# Shaping a nanobody against a cyanobacterial glutaredoxin family protein

The target, a glutaredoxin family protein from Cyanophyceae: MKLILYTKPGCHLCEGLQEKLEQIQNDPESSCKFDLELRDITTREEWFLAYEYEVPVLFAAEETTTNGSKRQAEKPIPRPSPRIGVKKLEQMLQQYL

The starting nanobody: QVQLVESGGGLVQAGGSLRLSCAASGSLSSIYKMGWYRQAPGKQRELVAVIKSDGGTKYADSVEGRSTISSDNAKNTVYLQLSSLKPEDTAVYYCNALERLTTEYPEFRPYWGQGTQVTVSS

Computed backbone of the complex, before any changes:
Amino acid sequence: MKLILYTKPGCHLCEGLQEKLEQIQNDPESSCKFDLELRDITTREEWFLAYEYEVPVLFAAEETTTNGSKRQAEKPIPRPSPRIGVKKLEQMLQQYL
Amino acid sequence: QVQLVESGGGLVQAGGSLRLSCAASGSLSSIYKMGWYRQAPGKQRELVAVIKSDGGTKYADSVEGRSTISSDNAKNTVYLQLSSLKPEDTAVYYCNALERLTTEYPEFRPYWGQGTQVTVSS
Repeated sequence: MKLILYTKPGCHLCEGLQEKLEQIQNDPESSCKFDLELRDITTREEWFLAYEYEVPVLFAAEETTTNGSKRQAEKPIPRPSPRIGVKKLEQMLQQYL
Repeated sequence: QVQLVESGGGLVQAGGSLRLSCAASGSLSSIYKMGWYRQAPGKQRELVAVIKSDGGTKYADSVEGRSTISSDNAKNTVYLQLSSLKPEDTAVYYCNALERLTTEYPEFRPYWGQGTQVTVSS
């Protein structure tokens, strides 16, 4: 499973969420196994226009196959509270794994 | 191809009002967001106002309280009403549309208009 986090430089809410996601990812006792892909919205105009005022935006991504072609389906994850605890964030992510 | 056509720009005295309109010509499969950006001489392009397909809006601080963005989705048209205009509002105003290419993932294509000049004299 892959998580995609849209972020931008200087976004404190983005940094807080990333830190919690990394804590979950690096915890050997966690049952949530995922790769974390960071997408800096300032590197692509379409991401910037879409998400400039919405970051952090989080998606769960999985491959799908359509007509023999692999595609990445991205399911939005609701923005967690900035105050969410790491354990509660981990429990929320279980719904998308 | 899709083109965005702006209209409603021009010369106005300080304290006046303008209504800008932007119509998409051509075929858009799905619009996620439309809005207005502006660029004054020697400055970077900046947000003015945007409206999402769900009706959500965002305004730059510099125009909040004196601007209103609205849409006519049947016509793929967005309107920006500006009032209490100031000389610092002088800029080229660009319409932007962000097309959502699929329903399965957030893939977007931006379109830009050619711009319409707004000049506010003191």

The site combines a helical stretch of the target, including E45, E46, L49, A50 and Y51, with loop residues Y53 and E54 and a strand surface around F59 and R71 to P76. The nanobody's framework meets target E45, L49 and Y53, CDR1 and CDR2 reach the helix end and loop, and CDR3 spans helix and strands. Numbering is sequential along each chain, following no antibody scheme.

All structures and all gains or losses in binding are computed, and none has been checked by experiment. Each mutant is built on the working design, the best so far.

## Y32→F/R100→Y/F108→I

In CDR1, Y32 touches target A50 and hydrogen-bonds to E54. In CDR3, R100 has no steady partner, while F108 rests against target A50 and Y51. What happens when they become phenylalanine, tyrosine and isoleucine?

Predicted binding is improved, and this becomes the working design. F32 keeps only target A50, Y100 hydrogen-bonds to target Y51, and I108 meets target E46 and Y51. These gains apparently outweigh the lost contacts, though no single change can be credited.

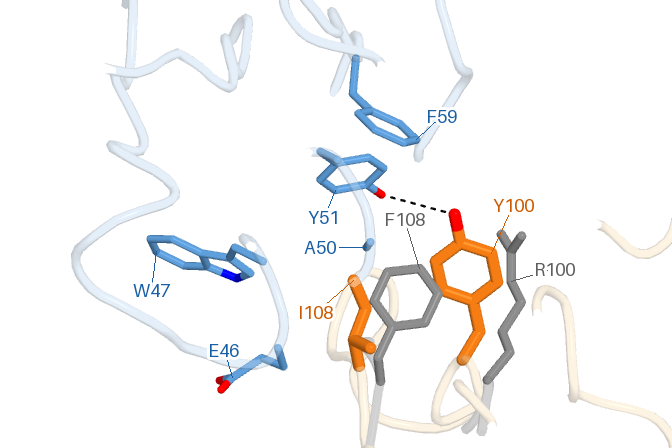
F108→I and R100→Y near target E46, A50 and Y51, with old side chains gray, new ones orange and target residues blue. In every panel, a dashed line is a polar contact in that particular model; the text counts only contacts that most of the models share.

## I108→Y

Binder I108 lies against target E46 and Y51. How does tyrosine fare there?

It underperforms badly in silico, with no reliable pose. The long, rigid ring may be hard to fit beside the helix.

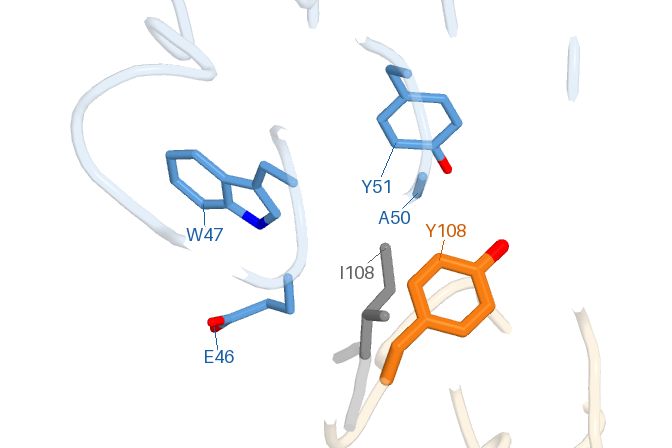
I108→Y with target E46, W47, A50 and Y51.

## Y100→R/I108→F

What if binder Y100 and I108, both contacting target Y51, return to their starting identities?

Predicted binding is reduced. R100 finds no lasting partner, while F108 touches target E46, A50 and Y51. Reaching more of the helix evidently does not guarantee a better design.

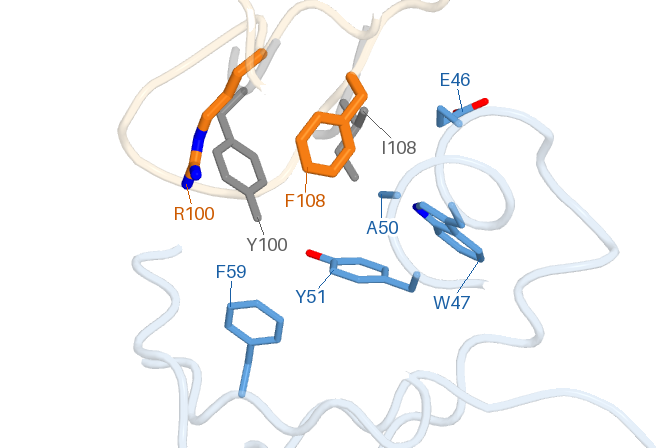
I108→F and Y100→R with target E46, A50, Y51 and F59.

## Y100→F/Y105→W/P106→F

In CDR3, Y100 bonds to target Y51, Y105 touches target F59 and E74, and P106 also meets E74. What does a more hydrophobic, aromatic loop do?

Predicted binding is essentially unchanged, so the working design stays. Lacking a hydroxyl, F100 only grazes target Y51. W105 moves to target Q72, and F106 covers target F59 and E74, so gains and losses may cancel.

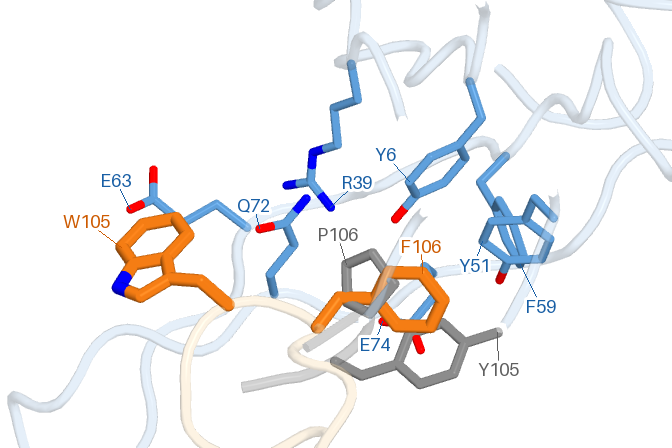
Y105→W and P106→F near target F59, Q72 and E74, with the old binder laid onto the new pose.

## F32→G/K58→H/Y105→A

Binder F32 touches target A50, K58 in CDR2 lies against target Y53, and Y105 meets target F59 and E74. Does shortening all three matter?

Predicted binding stays about level, and the mutant is not kept. G32 and A105 lose their contacts, while H58 retains target Y53. A salt bridge from binder K33 to target E54, and contact between I108 and target A50, may compensate.

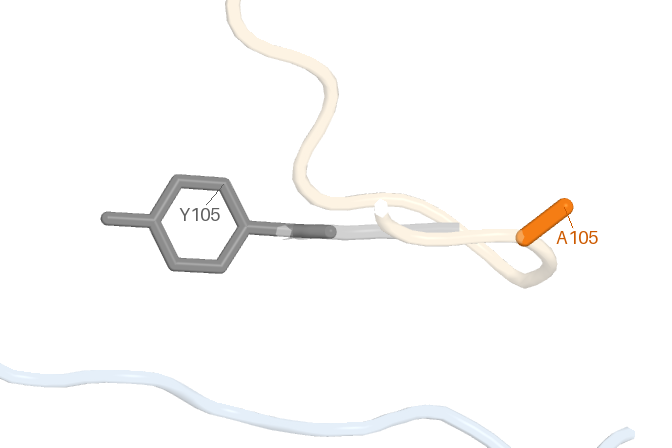
Y105→A, with the old binder laid onto the new pose and no target residue near enough to draw.

## I108→F/R109→K

Binder I108 contacts target E46 and Y51, while neighboring R109 has no steady partner. What follows from phenylalanine and lysine here?

Predicted binding is sharply reduced, and the pose becomes uncertain. The ring may fit poorly, or arginine may help shape the loop; this mutant cannot separate the two.

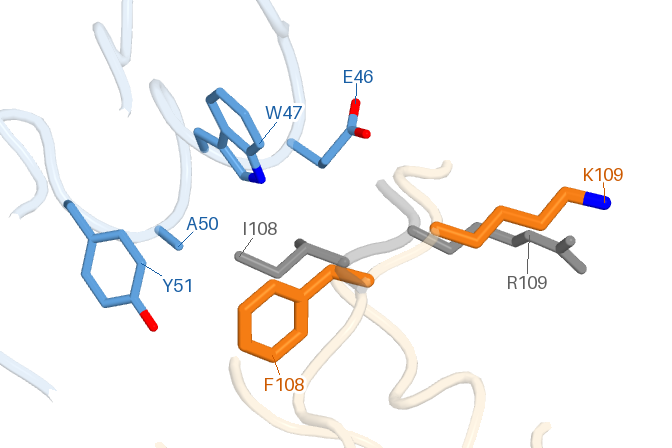
I108→F and R109→K with target E46, A50 and Y51.

## K58→R/P110→R

Binder K58 rests on target Y53, and P110 in CDR3 on target E46. How does this acidic neighborhood receive two arginines?

The mutant underperforms greatly in silico and cannot be placed with confidence. Proline restricts the backbone, and losing that restraint may cost more than added charge offers.

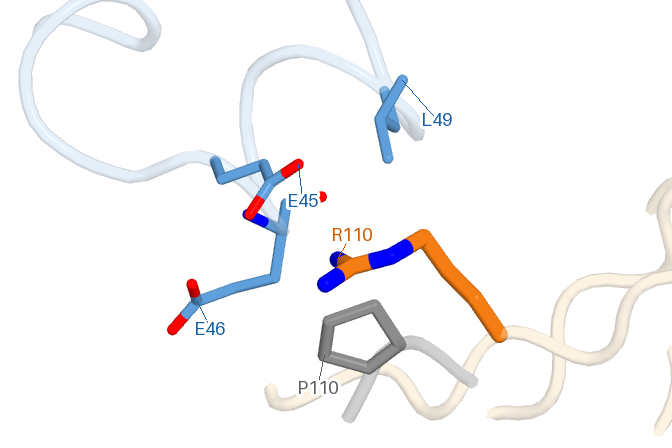
P110→R with target E45, E46 and L49.

## Y100→S/Y105→A/P110→R

Suppose the binder loses Y100, bonded to target Y51, and Y105, against target F59 and E74, while arginine replaces P110 beside target E46. What then?

Predicted binding falls steeply, and no dependable pose emerges. P110→R recurs from the previous mutant and is a suspect, although both tyrosines are gone too.

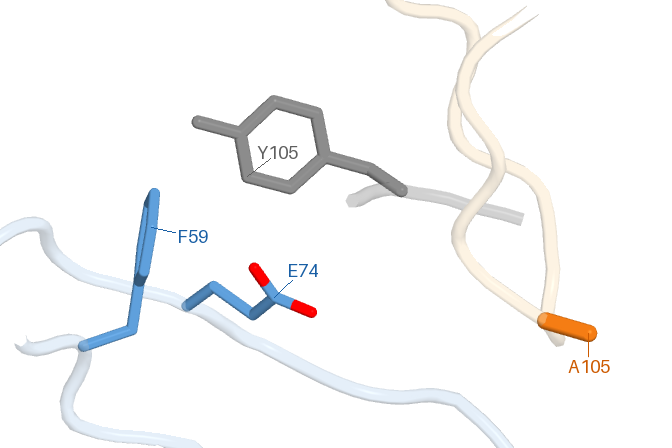
Y105→A near target F59 and E74, with the mutant laid onto the earlier design's pose.

## Y100→R/Y105→L/I108→M

Binder Y100 and I108 share target Y51, and Y105 touches target F59 and E74. What do more flexible side chains bring?

This mutant underperforms in silico. R100 forms a salt bridge with target E74, M108 contacts target E46, A50 and Y51, and L105 has no stable contact. Losing isoleucine's shape or the packing at 105 could be responsible.

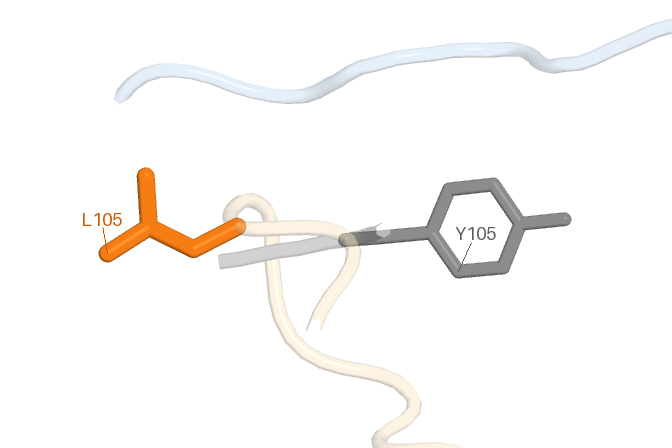
Y105→L, with the old binder laid onto the new pose and no target residue within drawing range.

## P106→D/I108→K

Binder P106 meets target E74, and I108 meets target E46 and Y51. What if both become charged?

Predicted binding is roughly unchanged, and neither change is kept. D106 hydrogen-bonds to target Y6 and Y51, with a backbone bond to E74. K108 touches target A50 and bonds to Y51. This polar network may substitute for the former packing.

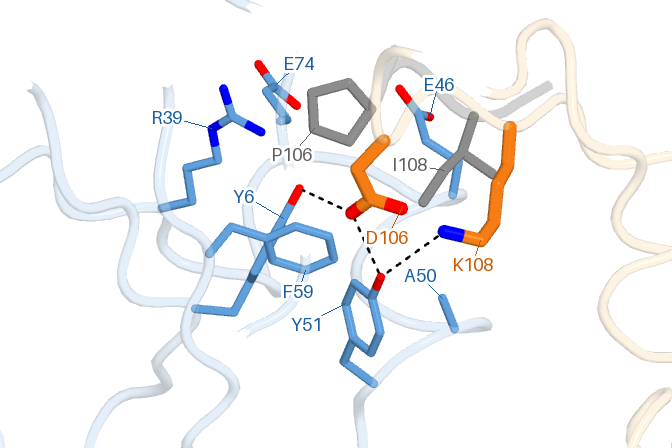
P106→D and I108→K with target Y6, A50, Y51, F59 and E74.

## Y100→R

Binder Y100 hydrogen-bonds to target Y51. What does arginine do here with nothing else changed?

It outperforms tyrosine in silico and joins the working design. R100 bonds to the same target Y51, so the contacts do not explain the gain, though positive charge near target E74 may help. The earlier losses involving Y100→R now point to the accompanying changes.

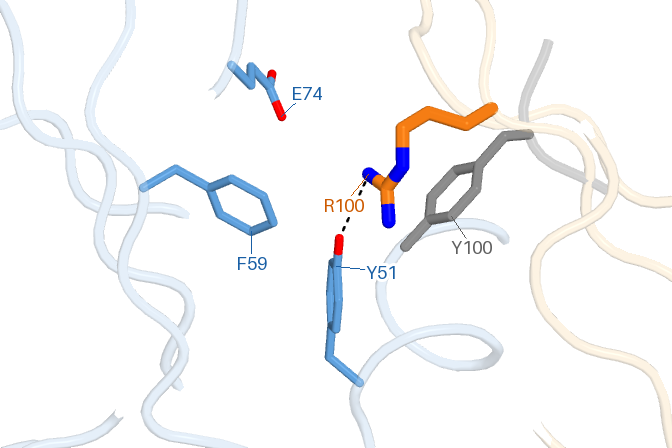
Y100→R with target Y51, F59 and E74.

## L98→I/T102→S

In CDR3, L98 lies on target L49 and A50, and T102 has a backbone hydrogen bond with target R71. How much do two conservative changes matter?

Predicted binding is greatly reduced. I98 keeps leucine's partners, while S102 loses the bond and merely brushes target Q72. Altered branching at either position may disturb the loop.

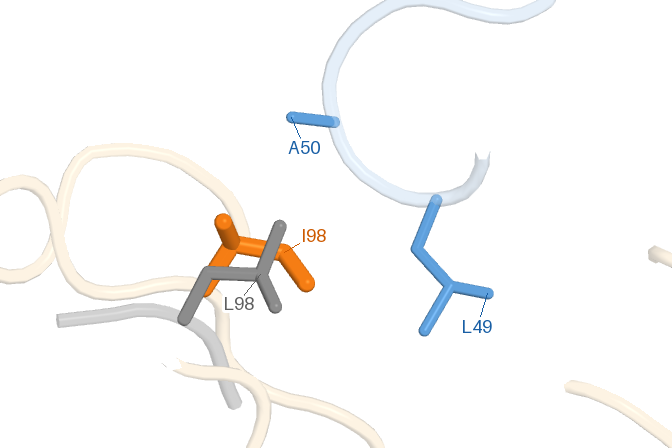
L98→I with target L49 and A50.

## T102→S

And if only binder T102, with its backbone bond to target R71, becomes serine?

Predicted binding is reduced, though less severely. The bond is lost again, and binder Y105 gains contacts with target I4, A60 and A61, suggesting a rearranged loop. By comparison, L98→I probably adds a cost of its own in the double mutant.

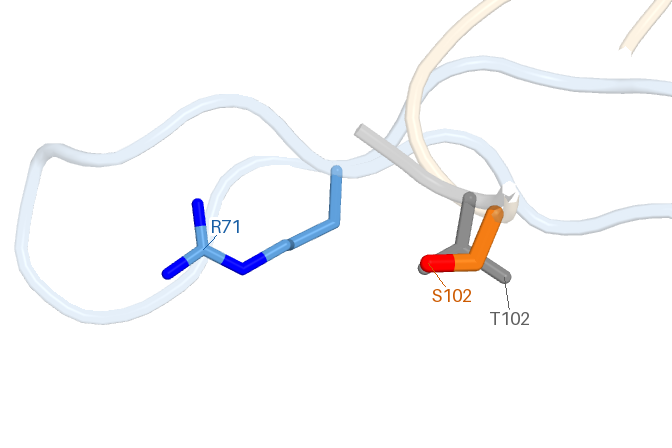
T102→S with target R71.

## I108→S

Binder I108 still sits against target E46 and Y51. How does a small polar residue compare?

Serine underperforms heavily in silico, leaving no trustworthy pose. It is probably too short to fill the space against the helix.

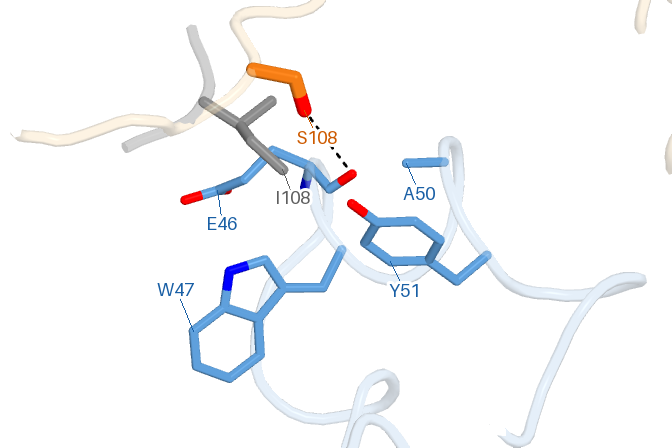
I108→S with target E46, W47, A50 and Y51.

## T102→S/T103→E

Both CDR3 threonines engage target R71, T102 by a backbone bond and T103 by packing. What happens when serine is paired with glutamate?

Predicted binding is greatly improved, and both changes enter the working design. S102 has no steady contact, but E103 pairs backbone to backbone with target E74 and lies against E74 and K75. Since T102→S alone is unfavorable, the credit appears to belong to T103→E, at least alongside serine. Glutamate may realign the loop along the strand, helped by the positive charge of target K75.

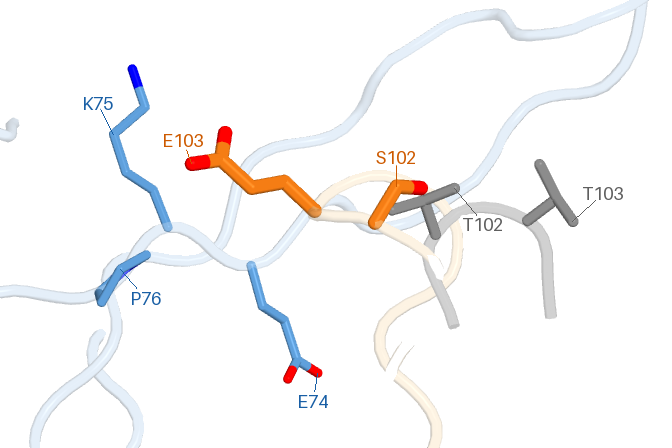
T103→E and T102→S near target E74, K75 and P76, with the old binder laid onto the new pose.

## K33→L/P110→S

In CDR1, K33 hydrogen-bonds to the backbone of target L49 and A50, while binder P110 touches target E46. What do leucine and serine make of these positions?

Predicted binding drops sharply, with no credible pose. Leucine's side chain cannot donate hydrogen bonds to carbonyls at the helix end, and serine may loosen CDR3. Either could account for the loss.

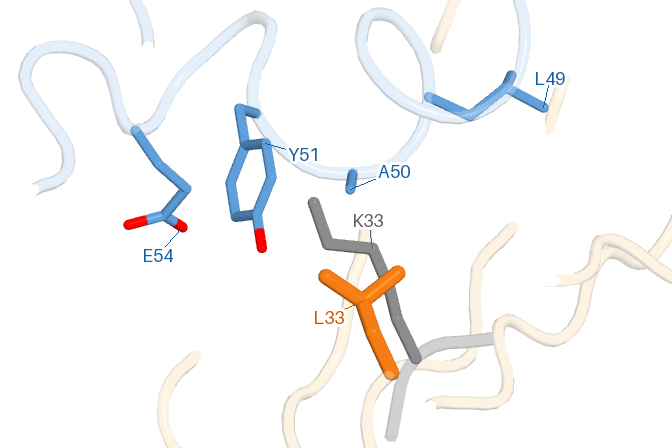
K33→L with target L49, A50, Y51 and E54.

## F32→G/Y105→N/P110→D

Binder F32 touches target A50, Y105 now meets target T66 and R71, and P110 contacts target E46. What comes of replacing all three rings?

The mutant underperforms by a wide margin in silico, and its placement is unresolved. Aspartate may be repelled by target E45 and E46, but loss of proline is what all the position 110 mutants share.

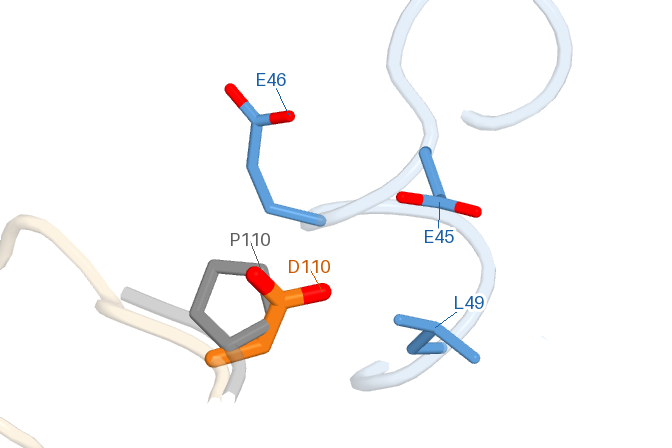
P110→D near target E45, E46 and L49, with the mutant laid onto the earlier design's pose.

## I108→V

Valine is branched like isoleucine but one carbon smaller. How does it serve at binder position 108, against target E46 and Y51?

Predicted binding is strongly reduced. V108 touches target E46 and A50 but misses Y51. Binder E103 also loses its packing against target E74 and K75, as does P110 against target E46, suggesting that a small gap unsettles much of the loop.

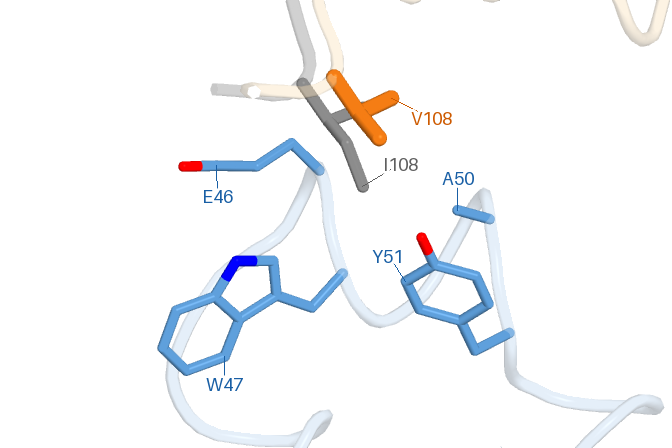
I108→V with target E46, A50 and Y51.

## What this target wants from a binder

The best design overall carries Y32→F/T102→S/T103→E/F108→I, with position 100 back at its original arginine. It far outperforms the starting nanobody in silico, and its interface is modelled with confidence.

Its sequence: QVQLVESGGGLVQAGGSLRLSCAASGSLSSIFKMGWYRQAPGKQRELVAVIKSDGGTKYADSVEGRSTISSDNAKNTVYLQLSSLKPEDTAVYYCNALERLSEEYPEIRPYWGQGTQVTVSS

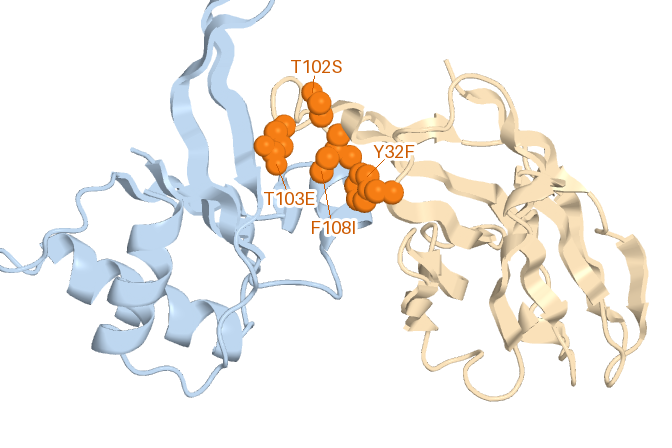
The final complex, with the target pale blue, the binder pale orange and side chains that differ from the start as orange spheres.

At the helix, the predictions favor closely fitted nonpolar side chains: isoleucine at binder 108 against target E46 and Y51, leucine at 98 against target L49 and A50, and probably proline at 110 and a hydrogen-bonding lysine at 33. Around them, binder Y37 and W112 cover target L49, binder L47 and K58 meet target Y53, and binder R45 and K52 form salt bridges with target E45 and E54. Most of these surrounding contacts are untested by changes.

Along the strands, the predictions favor arginine at binder 100 and glutamate at 103, both hydrogen-bonded to the backbone of target E74 in the final model, where binder E107 also forms a salt bridge with target R71. Binder positions 32, 58, 105 and 106 look more tolerant, each accepting changes in a neutral combination.

The predictions argue against smaller or aromatic residues at 108, where only lysine, paired with D106, matches isoleucine. They also disfavor T102→S without E103 and, with less certainty because these changes never appear alone, replacing binder K33, L98 or P110.